Mutating an antibody Fv against a pacifastin domain

The surface covered by this antibody Fv had two main parts: a hydrophobic loop with an exposed backbone, and a stretch of strands and loops bearing small side chains and acidic groups. It belonged to a pacifastin domain-containing protein from Dreissena polymorpha. All structures and outcomes here were predicted by computer, and no binding was measured.

Target: MLALYLKFVVPDPCAGIGGCLAIWCEGQYTPPGECCPVCPCYYKGSVYKSGDHFMDDCNNCTCGFSGDVACTEKACGGSGR

Starting Fv: VH: DVQLQESGPSLVKPSQTLSLTCSVTGDSITSRPWSWIRKFPGNRLEYMGYVNPKGETYYNPSLKSRISITRDTSKNQYYLDLNSVTTEDTATYYCANFRGEYWGQGTLVTVSA VL: DIVLTQSPATLSVTPGNSVSLSCRASQSVTLFLHWYQQKSHESPRLLIKFASQLLSGIPSRFSGSGSGTDFTLSINSVETEDFGMYFCQQVEEMPATFGGGTKLEIK

Heavy- and light-chain residues carry the prefixes H: and L: and are numbered sequentially along each chain; unprefixed residues belong to the target. Initially, CDR-H2 lay along the loop from Leu21 to Trp24, and H:Arg99 formed a salt bridge with Asp68. The light chain covered the region from Thr62 to Glu73. Each mutant was made from, and compared with, the best design so far, called the incumbent.

Mutant 1, L:Gln53Arg with L:Val91Thr, was a better predicted binder and became the incumbent. In CDR-L2, the arginine rested against Glu73 as the glutamine had, while position 91 in CDR-L3 still only grazed Phe65. A positive charge beside Glu73 plausibly helped, although no salt bridge appeared at this stage and neither mutation was tested alone.

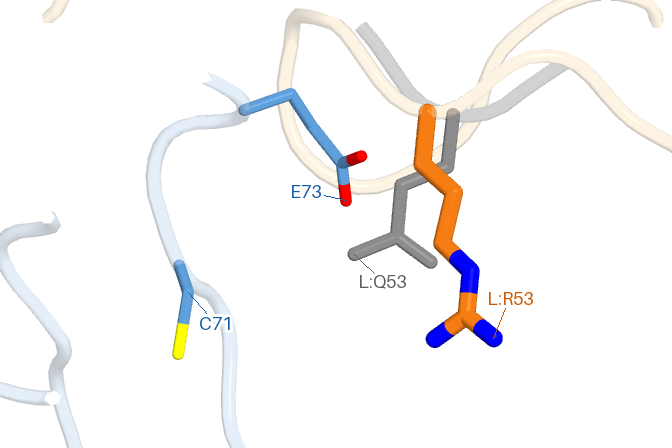
L:Gln53Arg near Cys71 and Glu73, with the old side chain gray, the new one orange and target residues blue. These views use one predicted model apiece and draw its polar contacts as dashes; the discussion ignores those that don't recur across predictions.

Mutant 2 combined H:Asn52Asp with L:Ser52Glu and was a far poorer predicted binder. The model could not place it reliably. H:Asn52 had hydrogen-bonded to the Ala22 backbone and lain against Ala22 and Trp24; aspartate lacks the amide's hydrogen-bond donor. The new glutamate also put negative charge at a position bordering Glu73. Either change could have been responsible.

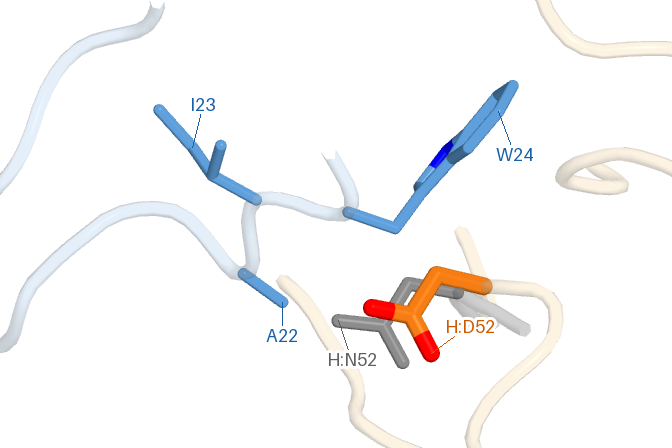
H:Asn52Asp beside Ala22, Ile23 and Trp24.

With L:Ser52Asp and L:Arg53Lys, mutant 3 was a poorer predicted binder. The lysine kept contact with Glu73, formed a salt bridge to it and hydrogen-bonded to the Cys71 backbone. However, the aspartate brought a like charge close to Glu73, which the serine had merely brushed. Repulsion may have outweighed the new bonds.

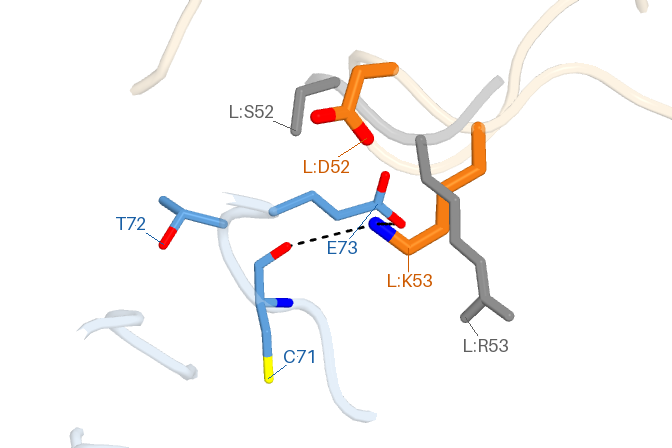
L:Arg53Lys and L:Ser52Asp near Cys71, Thr72 and Glu73.

Mutant 4 carried H:Glu56Asp, H:Phe98Ile and L:Leu31Ala. It was a much poorer predicted binder, with no dependable docked structure. The heavy-chain positions had been marginal, skimming Ala22 and Ile23 in the first case and Phe65 in the second. L:Leu31 in CDR-L1 had covered Ala70, Cys71 and Thr72, so shortening it to alanine was a plausible cause.

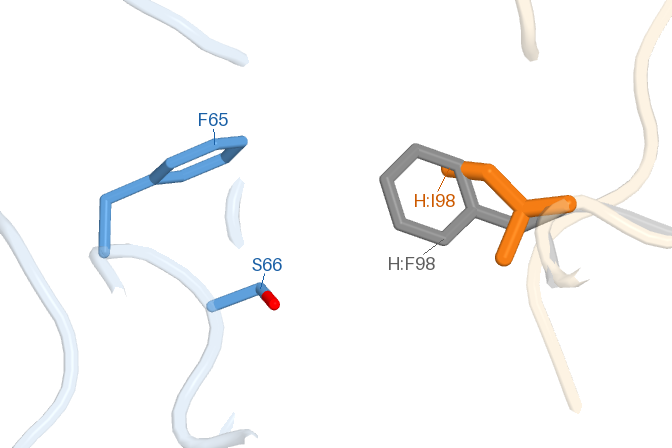
H:Phe98Ile near Phe65 and Ser66, overlaid on the earlier design's pose.

L:Glu92Ile and L:Glu93Met made mutant 5 a far poorer predicted binder, whose position on the target was uncertain. Both CDR-L3 glutamates had only brushed Phe65. Hydrophobic replacements might seem suited to an aromatic neighbor, and the contacts did not explain the loss.

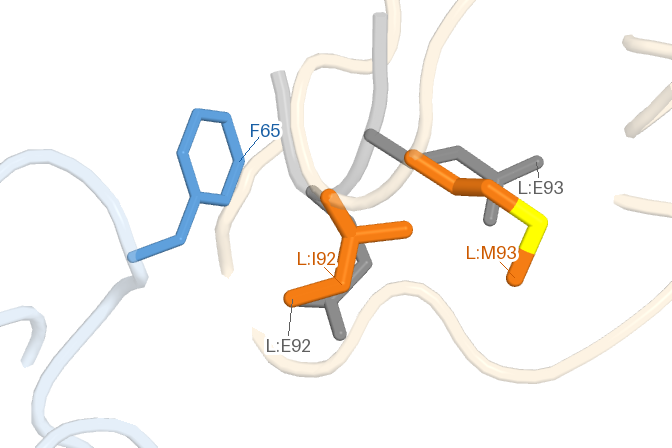
L:Glu92Ile and L:Glu93Met near Phe65.

Mutant 6, pairing H:Tyr50Arg with H:Phe98Tyr, was a better predicted binder and replaced the incumbent. H:Tyr50 in CDR-H2 had lain against Ala22 and bonded to its backbone; arginine bonded to the Leu21 backbone instead. H:Tyr98 in CDR-H3 made no consistent contact, whereas phenylalanine had grazed Phe65. Nearby, H:Lys54 regained a contact with Trp24 seen in the starting design, while H:Asn52 lost both its Trp24 contact and its hydrogen bond to Ala22. These mixed changes offered no clear reason for the gain.

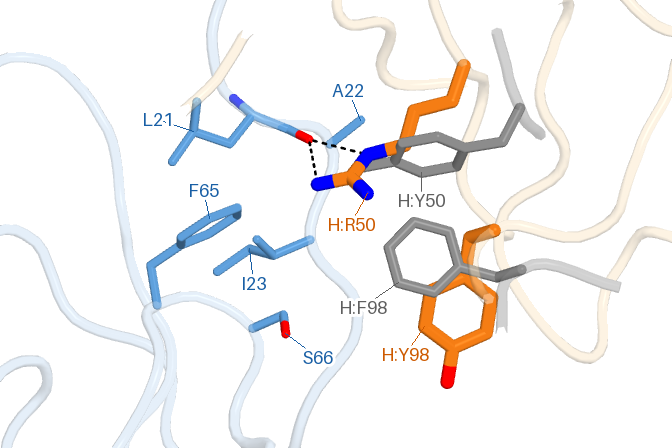
H:Tyr50Arg and H:Phe98Tyr with Leu21, Ala22, Ile23, Phe65 and Ser66.

Mutant 7 introduced H:Arg32Lys, H:Arg50His and H:Lys54Arg. A better predicted binder, it became the next incumbent. Histidine kept the backbone bond to Leu21 and added one to Ala22. H:Arg54 lay against Trp24, like the lysine, but also hydrogen-bonded to Gln28. Position 32 in CDR-H1 had no lasting contact before or after. Elsewhere, H:Asn52 recovered its bond to Ala22, H:Tyr98 bonded to Ser66, and H:Arg99 bonded to the Ser66 backbone. The richer hydrogen-bond network probably explained the gain, though no single mutation could be credited.

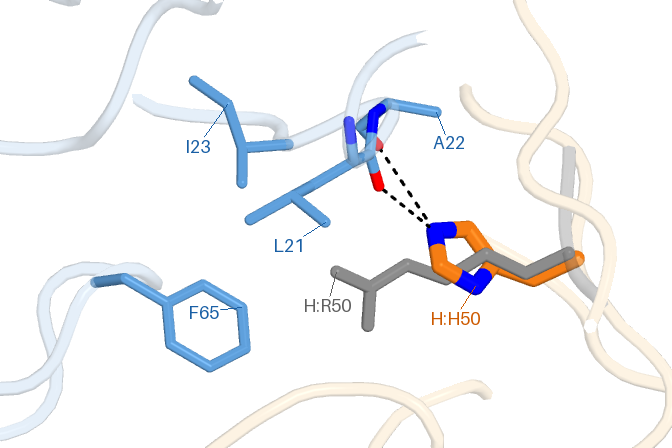
H:Arg50His with Leu21, Ala22, Ile23 and Phe65.

Mutant 8, with H:Pro53Ile, H:Tyr58Met and H:Arg99His, was a far poorer predicted binder and could not be docked convincingly. The proline had rested on Trp24 and the tyrosine on Leu21. Histidine, shorter than arginine and mostly uncharged, was unlikely to preserve the bonds from H:Arg99 to Asp68 and Ser66.

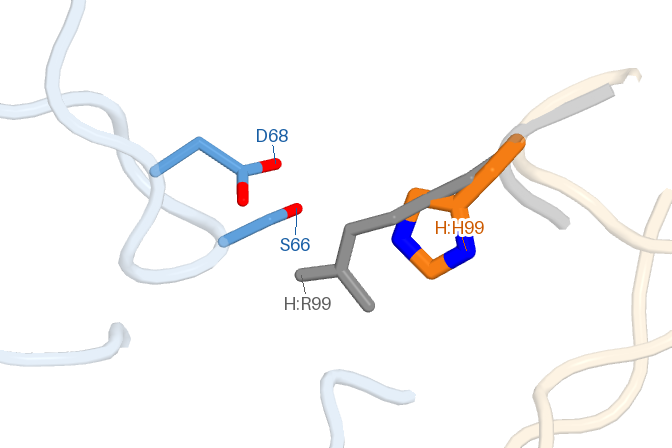
H:Arg99His near Ser66 and Asp68, overlaid on the earlier design's pose.

Combining H:Tyr98Phe, L:Phe32Val and L:Arg53Tyr in mutant 9 gave a much poorer predicted binder with no reliable placement. The first mutation removed the hydroxyl that bonded to Ser66. The second shrank a ring that had spread across Thr62, Gly64, Asp68 and Ala70, where small residues leave room for a broad side chain. The third removed the charge from L:Arg53, which by then formed a salt bridge with Glu73.

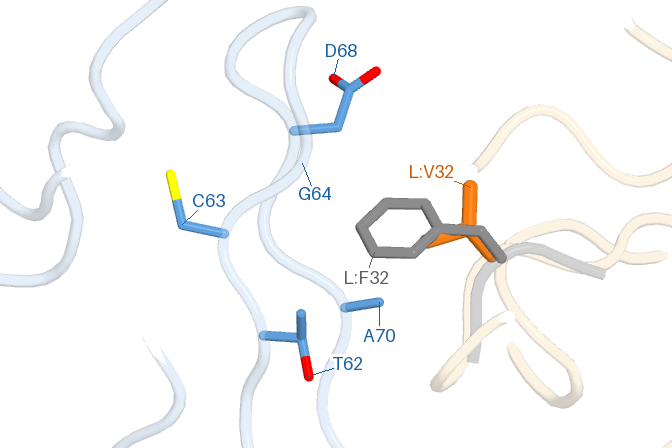
L:Phe32Val near Thr62, Gly64, Asp68 and Ala70, overlaid on the earlier design's pose.

Mutant 10 contained H:Pro33Gly, H:Thr57Gly and L:Phe50Tyr, and was a far poorer predicted binder. Its binding mode was unresolved. H:Pro33 had contacted Trp24, H:Thr57 had skimmed Cys20 and Ala22, and L:Phe50 had lain against Asp68 and Ala70. The glycines may have loosened the heavy-chain loops, or the added hydroxyl may have fitted badly.

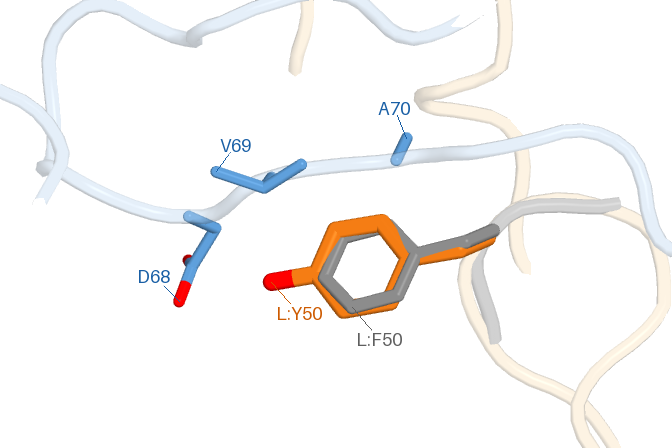
L:Phe50Tyr near Asp68, Val69 and Ala70, overlaid on the earlier design's pose.

H:Glu56Arg and H:Arg99Gly together made mutant 11 a much poorer predicted binder, lacking a trustworthy complex. The charge reversal affected a residue only lightly in contact with Ala22 and Ile23. Glycine at position 99 eliminated the side chain that paired with Asp68, which seemed the more direct explanation.

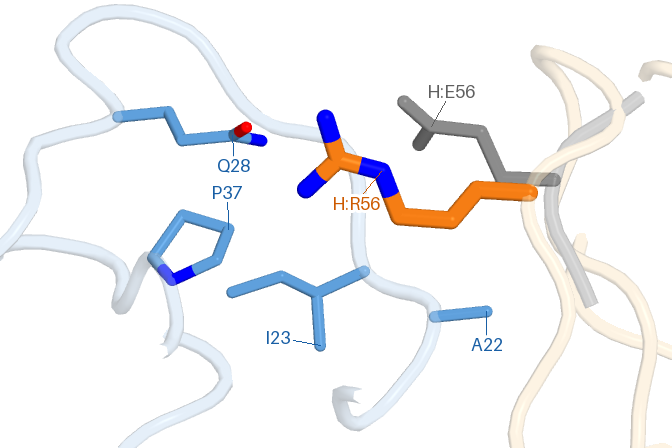
H:Glu56Arg with Ala22, Ile23, Gln28 and Pro37.

Mutant 12, H:Glu56Gly with L:Ser52Glu, was a far poorer predicted binder. Glycine still grazed Ala22 but no longer Ile23, and the new glutamate hydrogen-bonded to the Glu73 backbone, which serine had only approached. The heavy-chain contacts shifted: H:Pro33 moved from Trp24 to Ile23, and H:His50 settled against Ala22 and Ile23. H:Asn52 lost its bond to the Ile23 backbone, and H:Arg54 its bond to Gln28. That rearrangement, or an acid beside Glu73, may have cost more than the new contacts supplied.

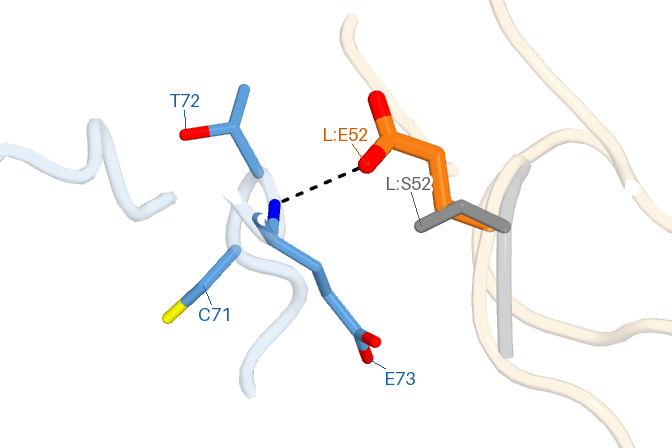
L:Ser52Glu near Cys71, Thr72 and Glu73.

Mutant 13 paired H:Asn52Ile with H:Arg99Asp. This was a far poorer predicted binder, for which no credible arrangement emerged. An isoleucine side chain could not reproduce the asparagine's hydrogen bonds to the backbone of Ala22 and Ile23. Aspartate replaced the positive partner of Asp68 with a charge expected to repel it.

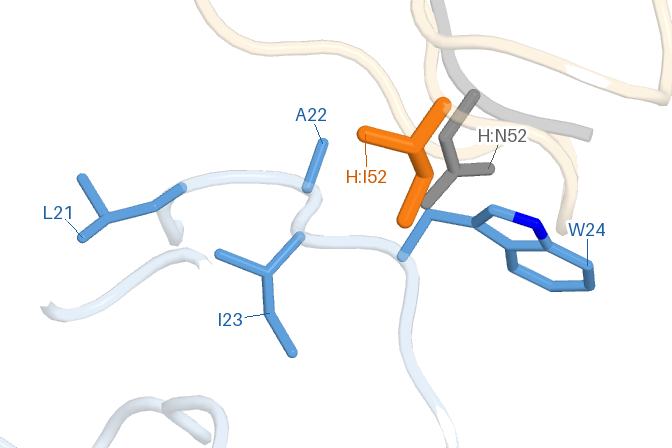
H:Asn52Ile beside Leu21, Ala22, Ile23 and Trp24, overlaid on the earlier design's pose.

With H:Arg54Lys, H:Tyr58Asp and H:Tyr98Asn, mutant 14 was a much poorer predicted binder, and its placement was unreliable. The original residues had engaged Trp24 and Gln28, Leu21, and Ser66, respectively. Lysine had been tolerated at position 54 in earlier incumbents, so suspicion fell more on losing the aromatic rings, particularly where a charged aspartate would face hydrophobic Leu21.

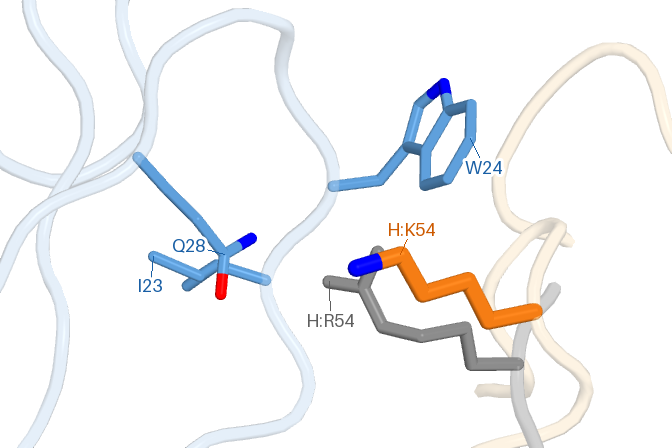
H:Arg54Lys with Ile23, Trp24 and Gln28.

Mutant 15 carried H:Asn52Asp, H:Tyr58Leu and L:Thr30Pro and proved a far poorer predicted binder, without a well-defined complex. Aspartate again removed the amide that bonded to the target backbone. Leucine offered Leu21 less surface than tyrosine, and proline may have distorted CDR-L1 where threonine had skimmed His53 and Thr62.

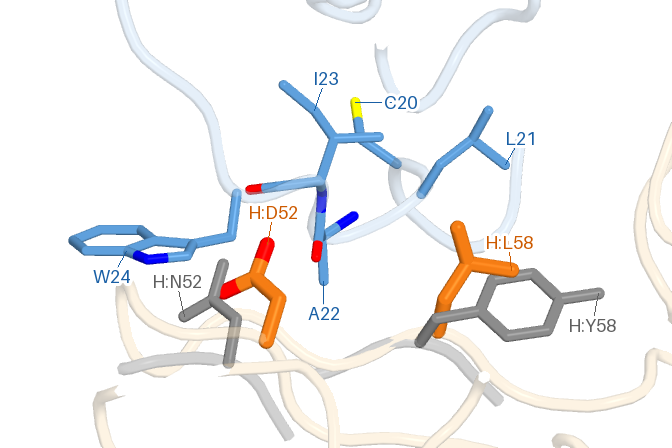
H:Asn52Asp and H:Tyr58Leu along Cys20 to Trp24, overlaid on the earlier design's pose.

Mutant 16, H:Arg54Ser with H:Tyr98Phe, was a much poorer predicted binder that the model could not position with confidence. Serine was probably too short to span Trp24 and Gln28, and phenylalanine could not hydrogen-bond to Ser66. Because early incumbents had tolerated H:Phe98, the shortening at position 54 may have mattered more.

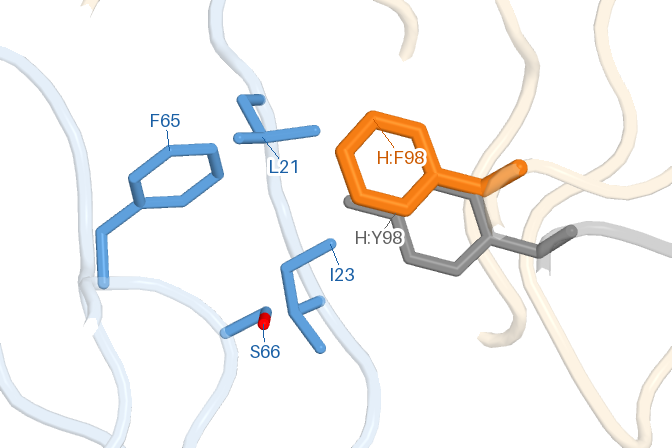
H:Tyr98Phe with Leu21, Ile23, Phe65 and Ser66.

The best design overall was mutant 7, a far better predicted binder than the starting Fv, with a confidently modelled interface. It differed from the start by H:Arg32Lys, H:Tyr50His, H:Lys54Arg, H:Phe98Tyr, L:Gln53Arg and L:Val91Thr.

Final Fv: VH: DVQLQESGPSLVKPSQTLSLTCSVTGDSITSKPWSWIRKFPGNRLEYMGHVNPRGETYYNPSLKSRISITRDTSKNQYYLDLNSVTTEDTATYYCANYRGEYWGQGTLVTVSA VL: DIVLTQSPATLSVTPGNSVSLSCRASQSVTLFLHWYQQKSHESPRLLIKFASRLLSGIPSRFSGSGSGTDFTLSINSVETEDFGMYFCQQTEEMPATFGGGTKLEIK

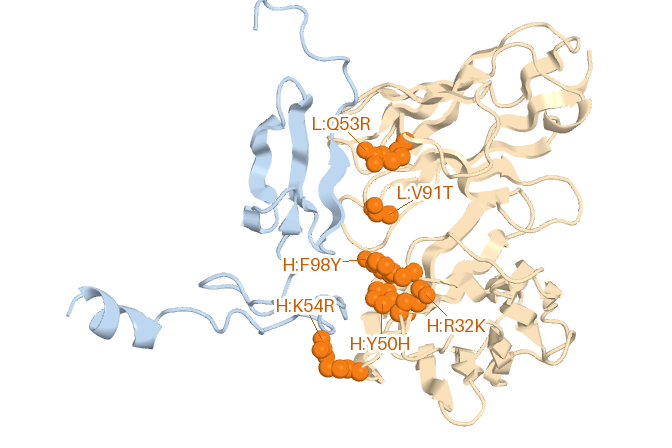
The final complex, with the target pale blue, the binder pale orange and side chains that differ from the start as orange spheres.

The predictions favored hydrogen-bonding side chains along the backbone from Leu21 to Ile23, supplied by H:His50 and H:Asn52. Around these, H:Pro33, H:Pro53 and the long H:Arg54 covered Trp24, while H:Tyr58 and L:Met94 gave Leu21 nonpolar partners, the methionine also reaching Phe65. Ser66 was matched by the hydroxyl of H:Tyr98. The patch around Ala70 suited bulky hydrophobic residues at L:Leu31, L:Phe32 and L:Phe50, and the acids Asp68 and Glu73 suited the positive charges of H:Arg99 and L:Arg53.

The predictions disfavored acids at light-chain position 52, replacement of H:Asn52, H:Tyr58 or H:Arg99, and shrinking the side chains that covered Trp24 or Ala70. Even peripheral residues, such as the CDR-L3 glutamates, were not freely exchangeable. Since every mutant combined mutations, these preferences remained inferences about individual positions.